Target, the transcription elongation factor GreA/GreB C-terminal domain-containing protein from Patescibacteria group: MNMATQTNDTVCLWDKVKVRMADGSIRELCVVQIDEADLQAGKISSESPVAQAILGAKAGEKKEYQVGDKKMVIEVLEIIKPNATP
Starting binder, a minibinder of 91 residues: NDDDDGGPLSPAQAGRAIQSLGLWINNLDAFYNRVKRVGKSDLRRQRRILKIFKRALRYFKRKAKRADSDELRELVKYFEKNIKKLEKLLQ

Predicted structure:
């Protein structure tokens, strides 16, 4: 029963991540490898500052990331794993 | 409903534009750094992606013209500057 609950409650590559932006809007992002980025589809590069901020984060965490000289905030609301595979 | 009348952006619309543009700027930075590392190894695809960033720039420029928001205007200037850097890199 608990064998399937091993651990990975943090944002990883290819997870769908529901986030709240500073303006209160909710978006769905997916952290992908740099060559797979497609912001029109919500796929953000793993090398982008925003992806670096949320990788490894747990649901409920708030993070900051740089945009030029500005700091922006993002809150991880939900982590949706693509598959519950072994 | 409010983006099509040519009138001023509401504070909520300006805030949303700022957050969206932040994501675009972050992905441009990552893409620019990638191109610097690997060179023009996939130039056709790289130029297609540049066109996507240029379309986004036109969209945010229109939003910034209709917003009373120095923050949005500053971000648009930064975005445009970095798109021009990418454009030079891909020539």
């Amino acid at each position: 029963m608990n064998m399937a609950t091993q651990t990975n409650d943090t944002v990883c590559l290819w997870d769908k991540v529901k986030v709240r932006m500073a303006d209160g809007s909710i978006r769905e992002l997916c952290v992908v490898q740099i060559d797979e980025a497609d912001l029109q589809a919500g796929k953000i590069s793993s090398e982008s500052p925003v992806a670096q901020a949320i990788l490894g984060a747990k649901a409920g965490e708030k993070k900051e990331y740089q945009v030029g000289d500005k700091k922006m905030v993002i809150e991880v609301l939900e982590i949706i794993k693509p598959n519950a595979t072994p | 409903n409010d983006d099509d009348d040519g009138g001023p952006l509401s504070p909520a619309q300006a805030g949303r534009a700022i957050q969206s543009l932040g994501l675009w700027i972050n992905n441009l930075d990552a893409f620019y750094n990638r191109v610097k590392r690997v060179g023009k190894s996939d130039l056709r695809r790289q130029r297609r992606i540049l066109k996507i960033f240029k379309r986004a720039l036109r969209y945010f420029k229109r939003k910034a013209k209709r917003a009373d928001s120095d923050e949005l205007r500053e971000l648009v200037k930064y975005f445009e500057k970095n798109i021009k850097k990418l454009e030079k890199l891909l020539q």

Proteins of the GreA/GreB family help stalled RNA polymerase resume transcription. Here the target is simply a surface, and the question is which side chains suit it. All the structures below are computed models, and whether each change helps or hurts binding is likewise a computed prediction that no experiment has confirmed.

The site on the target combines strands, loops and short stretches of helix. Its nonpolar part includes Met21, Leu39, Ile44, Val50, Val67 and Met72. Around these lie charged residues: Arg27 and Lys70 are positive, while Asp35 and Glu47 are negative. Several stretches of target backbone are also within reach of hydrogen bonds.

The binder is a bundle of three helices, and helix 1 supplies most of the modelled interface. Its Leu23 sits against target Met21, Leu39 and Val50, and its Trp24 covers Leu39 and Gln40. Beside them, Asn26 and Asn27 combine packing with hydrogen bonds to the target's backbone. Further along helix 1, Arg34 and Arg37 face the acidic residues Asp35 and Glu47. Helix 2 contributes Arg45, near Asp35. Helix 3 approaches Lys70 and Gly68 through Glu71, Glu74, Leu75 and Tyr78.

Each candidate below carries one mutation, made in the working design, which is the best design so far. At each heading, pause and predict the outcome from the old residue's contacts.

## Ser20 to Asp

The first candidate changes Ser20, on helix 1 of the binder. In the starting design, this small polar residue forms a hydrogen bond with target Arg27.

The candidate is superior by the score, so Asp20 enters the working design. Asp20 now forms a salt bridge with Arg27. Nearby, binder Arg16 comes close to Arg27, an unfavorable pairing of like charges, and Asn27 gains a hydrogen bond to the backbone of target Lys43. Placing a negative charge beside Arg27 plausibly helps, although the contacts do not show how much of the gain comes from charge itself.

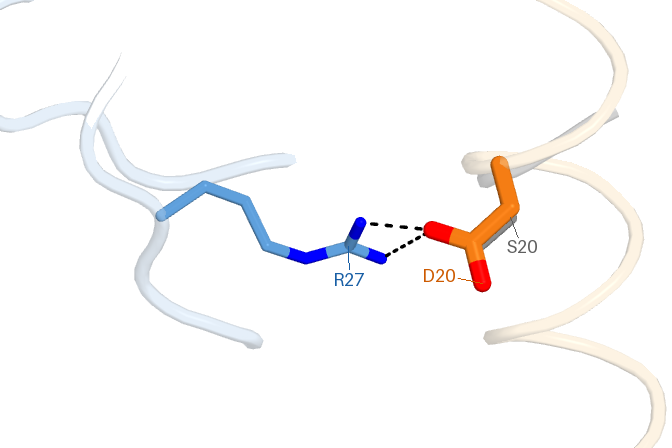
Close-up of Ser20 to Asp, with the old side chain in gray, the new one in orange and target Arg27 in blue. Here and below, any dashes link polar atoms that lie close in one sampled model; some don't hold up in repeat predictions, and the text doesn't count them.

## Asn27 to Gln

This mutation lengthens a side chain in the middle of helix 1 while keeping its amide group. In the working design, Asn27 packs against target Leu39 and hydrogen-bonds to the backbone of Lys43 and Ser45.

The calculation favors this candidate, and Gln27 joins Asp20 in the working design. Gln27 keeps its contact with Leu39 and its bond to the Ser45 backbone. It gives up the Lys43 bond, but adds packing on Ile44 and a hydrogen bond to Ser48. The neighboring Asn26 also packs on target Tyr65. A likely reason for the gain is reach: the longer side chain can touch nonpolar and polar neighbors at once.

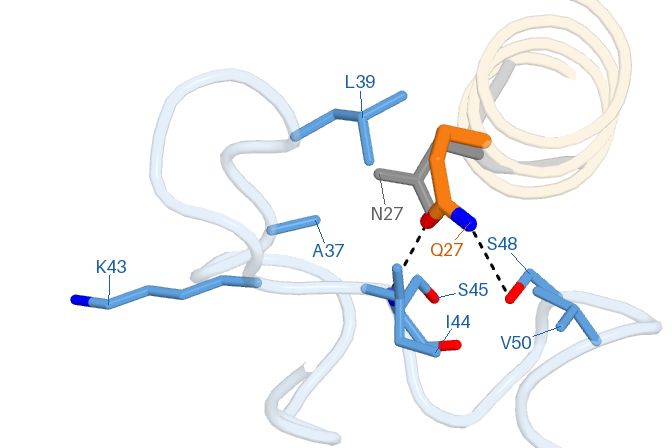
Close-up of Asn27 to Gln, with target Ala37, Leu39, Lys43, Ile44, Ser45, Ser48 and Val50.

## Gly22 to Phe

Here the smallest residue becomes a large aromatic one. Gly22 lies on helix 1, where it makes only marginal contact with target Val67 and Met72.

By the score this candidate is far inferior, and the working design keeps Gly22. The new ring does pack against Val67 and Met72, and Arg16 moves out of its like-charge approach to Arg27, picking up contacts with Ser25 and Arg27 instead. Elsewhere, though, Gln19 loses its packing on target Ala22, and Leu75 loses its packing on Lys70. The probable problem is size: a bulky ring where there was no side chain may push neighboring parts of the interface out of place.

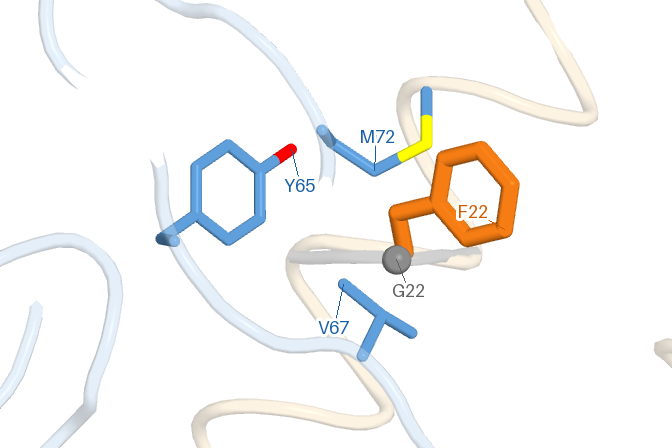
Close-up of Gly22 to Phe, with target Tyr65, Val67 and Met72.

## Ile18 to Thr

This candidate replaces a nonpolar side chain with a smaller one that carries a hydroxyl. Ile18, on helix 1, only grazes target Met72.

The score places the candidate level with the working design, which stays unchanged. Thr18 has the same slight contact with Met72 that Ile18 had. With so little touching the target before or after, there is probably not much for this mutation to alter.

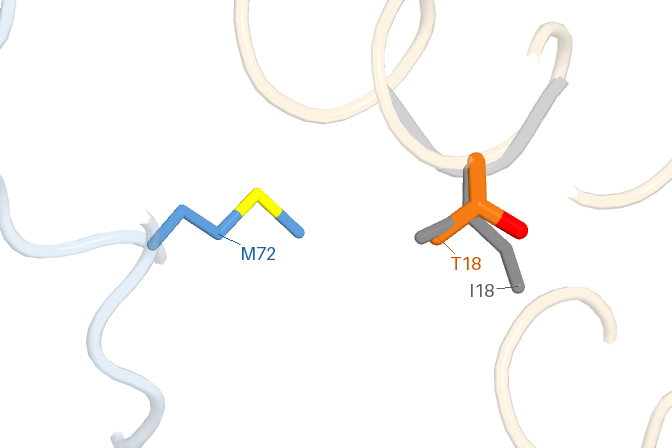
Close-up of Ile18 to Thr, with target Met72.

## Ile52 to Thr

The same exchange of side chains is now made on helix 2. Ile52 sits at the margin of the interface, in faint contact with target Gln40.

Neither favored nor disfavored by the calculation, this candidate leaves the working design as it is. Thr52 has no lasting contact with the target, and the hydrogen bond from the backbone of binder Arg16 to target Asp23 is also missing from the model. The contact given up by Ile52 was slight, which likely explains why its loss costs so little.

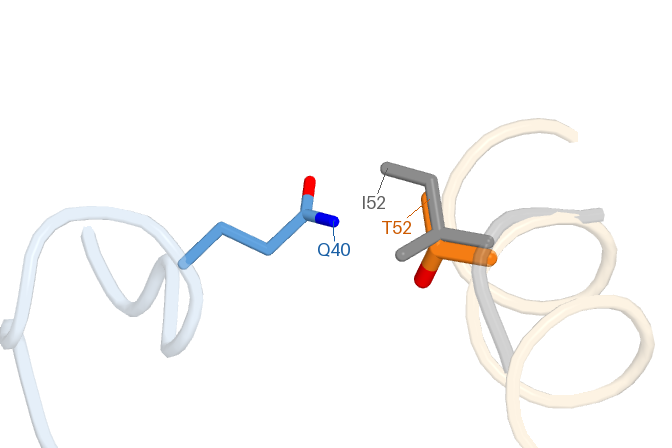
Close-up of Ile52 to Thr, with target Gln40.

## Ile18 to Lys

Helix 1 position 18 is tested again, this time with a long, positively charged side chain. In the working design, Ile18 still makes only its light contact with target Met72.

Once more the score finds no real difference, and Ile18 stays. Lys18 also does no more than graze Met72. A lysine would be poorly suited to a closed nonpolar pocket, so the unchanged result suggests that this position lies at an open edge.

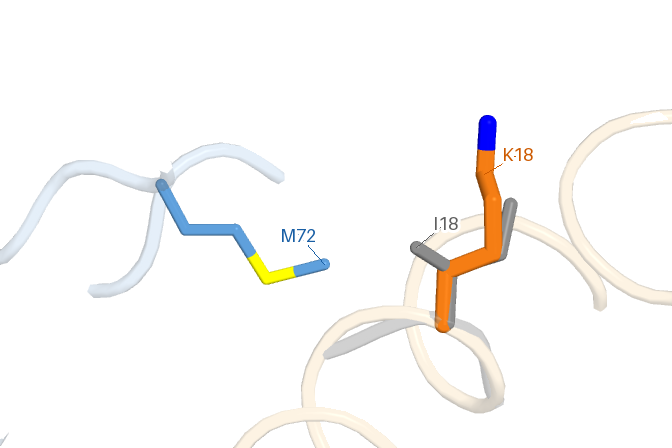
Close-up of Ile18 to Lys, with target Met72.

## Glu74 to Tyr

This mutation trades a negative charge on helix 3 for an aromatic ring with a hydroxyl. Glu74 forms a salt bridge with target Lys70.

The candidate comes out about even with the working design, so Glu74 is retained. Tyr74 packs on Lys70 and makes hydrogen bonds to Asp69, including one to its backbone, while the neighboring Leu75 loses its packing on Lys70. The salt bridge is gone, but the new polar and packing contacts may roughly make up for it.

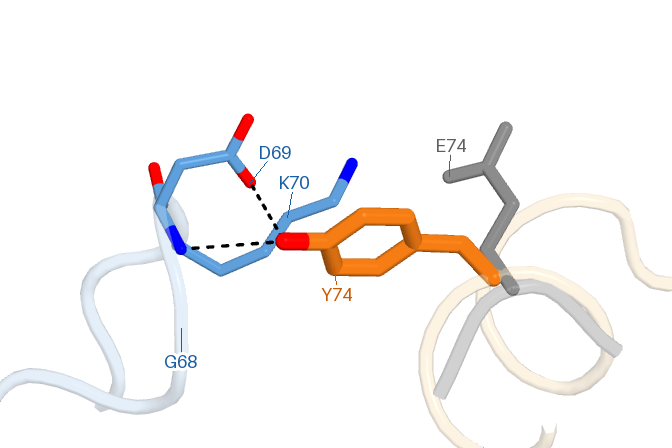
Close-up of Glu74 to Tyr, with target Gly68, Asp69 and Lys70.

## Leu23 to Arg

A nonpolar residue on helix 1 becomes a long, charged one. Leu23 packs against target Met21, Leu39 and Val50.

The calculation strongly disfavors this candidate, and Leu23 remains in the working design. The model no longer settles on a trustworthy placement at the interface, so no contacts can be read for Arg23. The likely reason is a mismatch of polarity: a positive charge is a poor replacement for a nonpolar side chain surrounded by Met, Leu and Val.

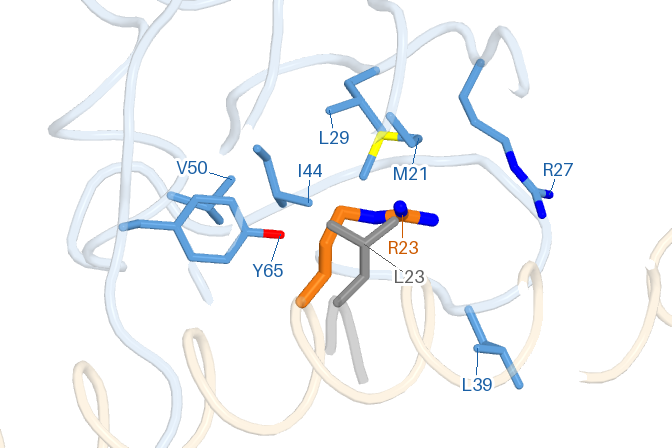
Close-up of Leu23 to Arg, with target Met21, Arg27, Leu29, Leu39, Ile44, Val50 and Tyr65.

## Leu75 to Phe

This candidate exchanges one nonpolar side chain on helix 3 for a larger, aromatic one. Leu75 packs on target Lys70.

By the score the two designs are effectively tied, and Leu75 stays. Phe75 keeps the contact with Lys70 and extends to Val67 and Met72. That looks like an improvement on paper, yet the prediction does not reward it, and the contacts do not explain why. A longer list of contacts is not the same as a better predicted binder.

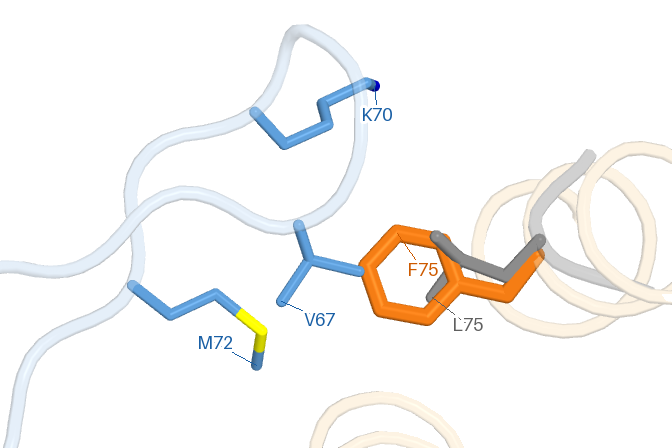
Close-up of Leu75 to Phe, with target Val67, Lys70 and Met72.

## Asn26 to Leu

Asn26 sits mid-helix on helix 1. It packs on target Pro49, Val50 and Tyr65, and its side chain hydrogen-bonds to the backbone of Val50 and Gln66. The mutation puts a nonpolar side chain of similar size in its place.

This candidate is inferior by the score, and by a wide margin, so Asn26 is kept. Leu26 still packs on Pro49, Val50 and Tyr65 and adds Val67, but both hydrogen bonds are lost. On helix 2, Arg45 also loses its bond to the backbone of target Asp35. The likely cost is polar: Leu cannot satisfy the backbone groups that Asn26 was bonding.

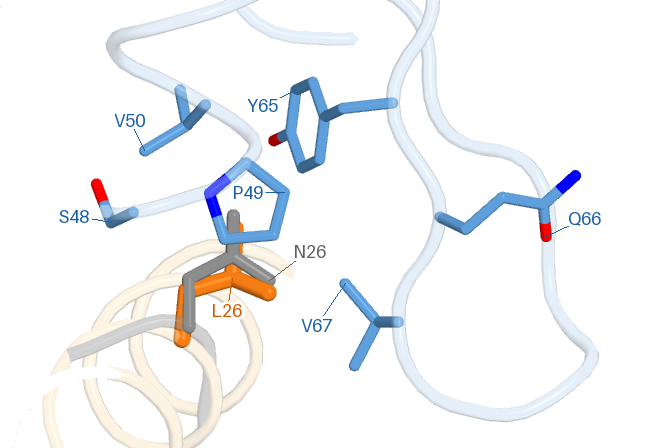
Close-up of Asn26 to Leu, with target Ser48, Pro49, Val50, Tyr65, Gln66 and Val67.

## Asn26 to Ser

The same position now receives a smaller side chain that is still polar. As before, the Asn26 being replaced packs on Pro49, Val50 and Tyr65 and bonds to the backbone of Val50 and Gln66.

The calculation sees the candidate and the working design as near equals, and Asn26 stays. Ser26 keeps the hydrogen bond to the Val50 backbone and some packing on Val50, while its other contacts disappear. Binder Asp29 now packs on Pro49. Keeping a polar group that can bond to the Val50 backbone may be enough to hold the prediction steady, even with less packing.

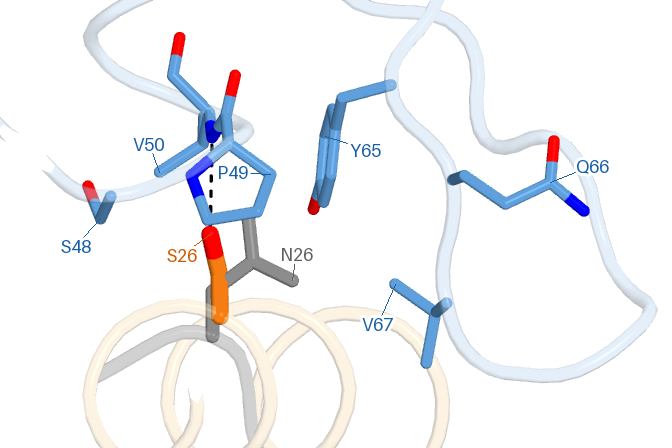
Close-up of Asn26 to Ser, with target Ser48, Pro49, Val50, Tyr65, Gln66 and Val67.

## Gln27 to Glu

This mutation gives position 27 a negative charge with almost no change in size. Gln27 packs on target Leu39 and Ile44 and hydrogen-bonds to Ser48 and the backbone of Ser45.

The score barely separates the two designs, and Gln27 is retained. Glu27 preserves both hydrogen bonds and the packing on Ile44. It touches Ser45 rather than Leu39. Since the two side chains are equally long and both polar, they can probably do much the same work here, with the charge adding no clear benefit.

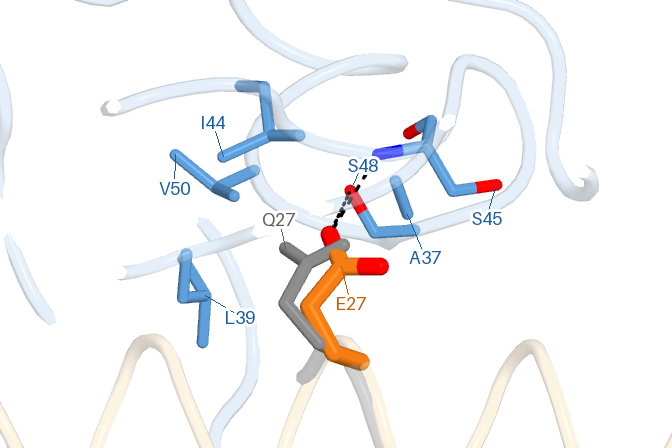
Close-up of Gln27 to Glu, with target Ala37, Leu39, Ile44, Ser45, Ser48 and Val50.

## Arg37 to Ser

A long, positively charged side chain on helix 1 becomes a short, neutral one. Arg37 forms a salt bridge with target Glu47.

The candidate is neither superior nor inferior by the score, and Arg37 stays in place. Ser37 makes no stable contact with the target, so the salt bridge is lost with nothing to replace it. The inference is that this charge pair contributes little to the predicted binding, despite joining opposite charges.

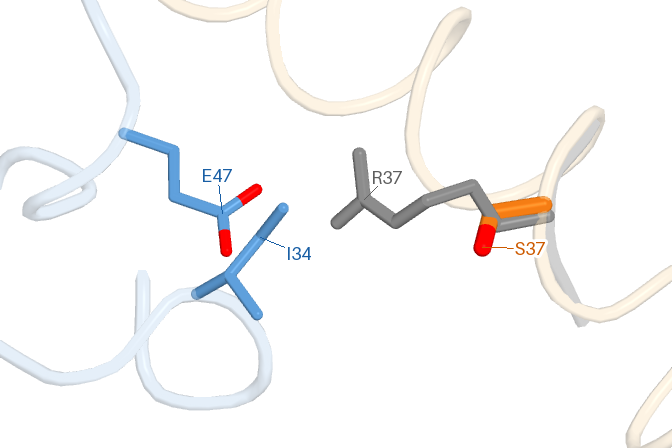
Close-up of Arg37 to Ser, with target Ile34 and Glu47.

## Arg34 to Lys

This mutation keeps the positive charge but changes the group that carries it. Arg34, on helix 1, packs on target Ile34 and forms a salt bridge with Asp35.

The prediction is essentially unchanged, and the working design keeps Arg34. Lys34 makes the same two contacts, with Ile34 and with Asp35. Both side chains are long and positively charged, which fits their similar ranking.

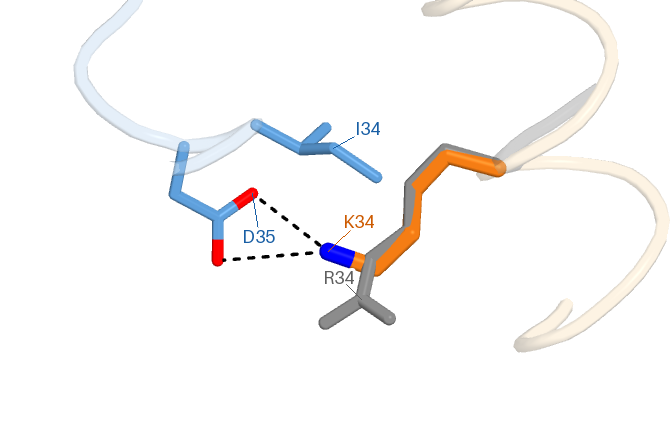
Close-up of Arg34 to Lys, with target Ile34 and Asp35.

## Arg34 to Met

The same arginine is now replaced by a long side chain with no charge. The contacts at stake are again the packing on target Ile34 and the salt bridge with Asp35.

This candidate too is on a par with the working design by the score, and Arg34 remains. Met34 still packs on Ile34 but cannot pair with Asp35. Farther away, Arg16 no longer sits close to Arg27. Nonpolar contact with Ile34 may therefore be enough at this position, with the salt bridge being optional.

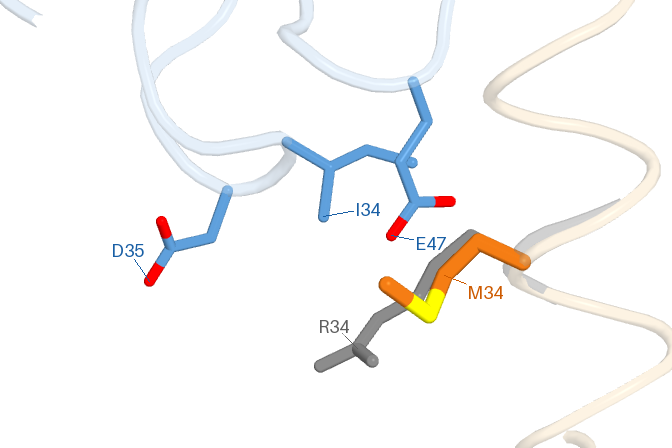
Close-up of Arg34 to Met, with target Ile34, Asp35 and Glu47.

## Asp20 to Asn

This mutation removes the negative charge at position 20 and keeps the side chain about the same size. Asp20 forms the salt bridge with target Arg27.

The calculation shows no clear preference, so Asp20 is kept. Asn20 makes a hydrogen bond to Arg27 in place of the salt bridge, and Leu23 now packs on Arg27. Arg16 loses both its backbone hydrogen bond to Asp23 and its like-charge approach to Arg27. A polar side chain that reaches Arg27 seems to be sufficient here, so charge may not be the whole reason Asp20 outranks the original Ser20.

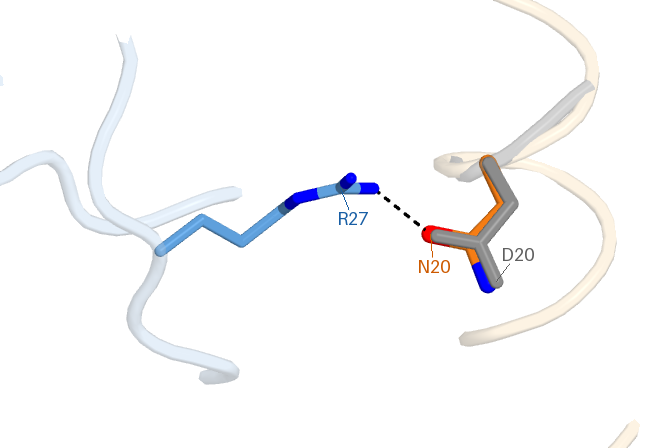
Close-up of Asp20 to Asn, with target Arg27.

## Asp20 to Glu

Position 20 now keeps its negative charge but gains length. The residue replaced is again Asp20, with its salt bridge to target Arg27.

By the score, the candidate matches the working design, and Asp20 stays. Glu20 also forms a salt bridge with Arg27, and Arg16 is no longer crowded against that same residue. The two acids offer the same charge, and the extra length appears neither to help nor to harm.

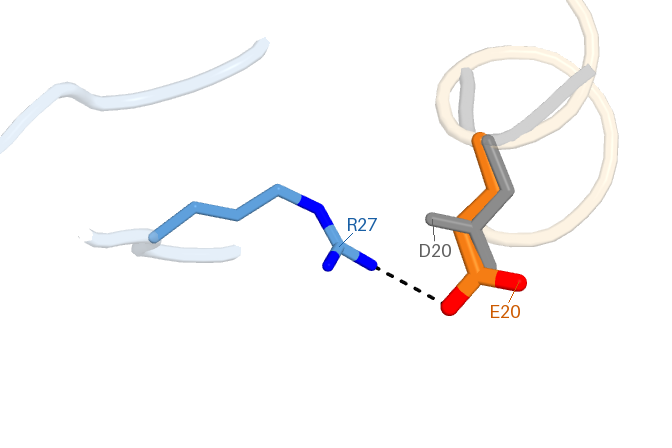
Close-up of Asp20 to Glu, with target Arg27.

## Glu71 to Pro

On helix 3, an acidic side chain gives way to proline. In the working design, Glu71 has only a passing contact with target Lys70.

The calculation leaves this candidate level with the working design, and Glu71 is retained. Pro71 makes no steady contact with the target. So little was touching before that its loss probably matters little. Proline often disturbs helices, however, and these contacts say nothing about how well the binder would fold.

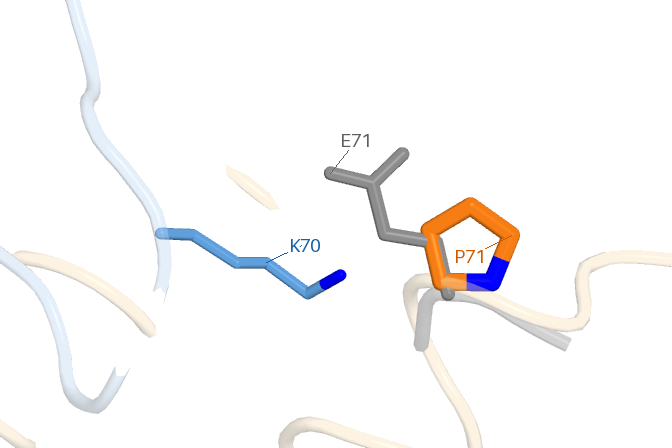
Close-up of Glu71 to Pro, with target Lys70.

## Ala30 to Ser

This small change adds a hydroxyl on helix 1. Ala30 packs on target Glu47 and Ser48.

The candidate is neither favored nor disfavored by the calculation, and Ala30 is kept. Ser30 gains a hydrogen bond to target Ser45 and still packs on Ser48, but loses its contact with Glu47. Arg16 also moves away from Arg27. The two residues are close in size, and the new polar contact may simply offset the one that is lost.

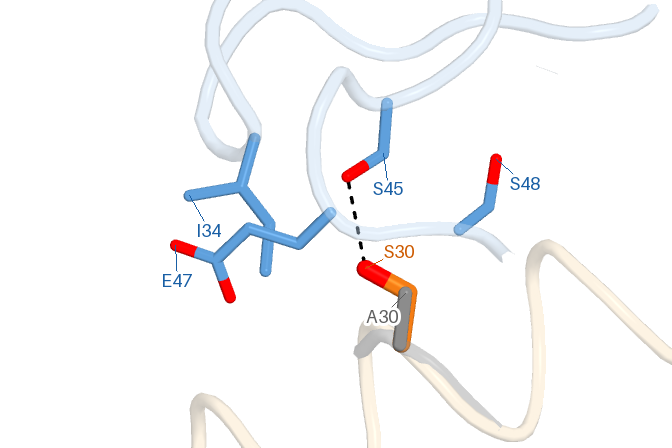
Close-up of Ala30 to Ser, with target Ile34, Ser45, Glu47 and Ser48.

## The best design

The best design overall is the working design carrying Asp20 and Gln27. It is superior to the starting binder by the score, and its interface is modelled with confidence.

Final binder: NDDDDGGPLSPAQAGRAIQDLGLWINQLDAFYNRVKRVGKSDLRRQRRILKIFKRALRYFKRKAKRADSDELRELVKYFEKNIKKLEKLLQ

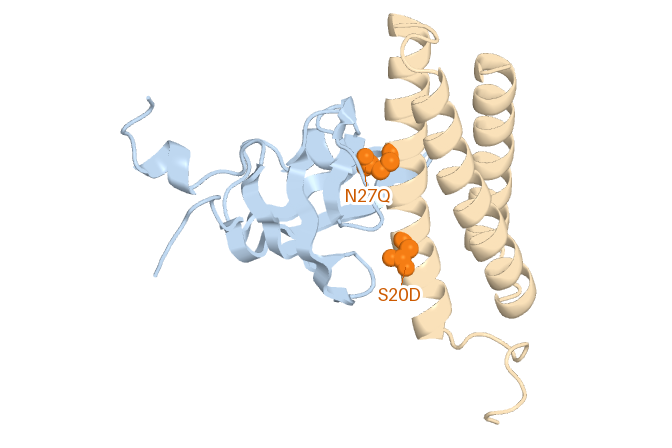
The whole final complex, with the target in pale blue, the binder in pale orange and the side chains that differ from the start as orange spheres.

## What this target wants from a binder

The predictions favor a helix that presents a nonpolar side chain at position 23, against target Met21, Leu39 and Val50. Arginine there is strongly disfavored. Position 22 is best left small, since Phe is heavily penalized even though it gains nonpolar contacts.

Position 26 needs a polar side chain. Asn and Ser rank alike, and both hydrogen-bond to the Val50 backbone; Leu packs well but loses that bond and ranks far lower. Position 27 favors a longer polar side chain that can reach Ser48 and the Ser45 backbone. Gln improves on Asn, and Glu does equally well.

Opposite target Arg27, position 20 favors Asp over Ser. Asn and Glu are about as good as Asp, so the safest lesson is to place a polar side chain there that reaches Arg27, without insisting on a charge.

The edges are more forgiving. Position 34 accepts Arg, Lys or Met, all of which pack on target Ile34, and the salt bridge from Arg37 to Glu47 can be lost without a clear penalty. Positions 18, 30, 52, 71, 74 and 75 also tolerate the substitutions tried, which makes them reasonable places to adjust other properties. Trp24, Ile25, Arg45 and Tyr78 touch the target in the model but were never varied, so their importance remains open.

In short, the predictions favor nonpolar contact at the center, polar side chains where the target's backbone needs partners, and no bulk where the helix runs close. They also warn against judging a mutation by the number of contacts it adds.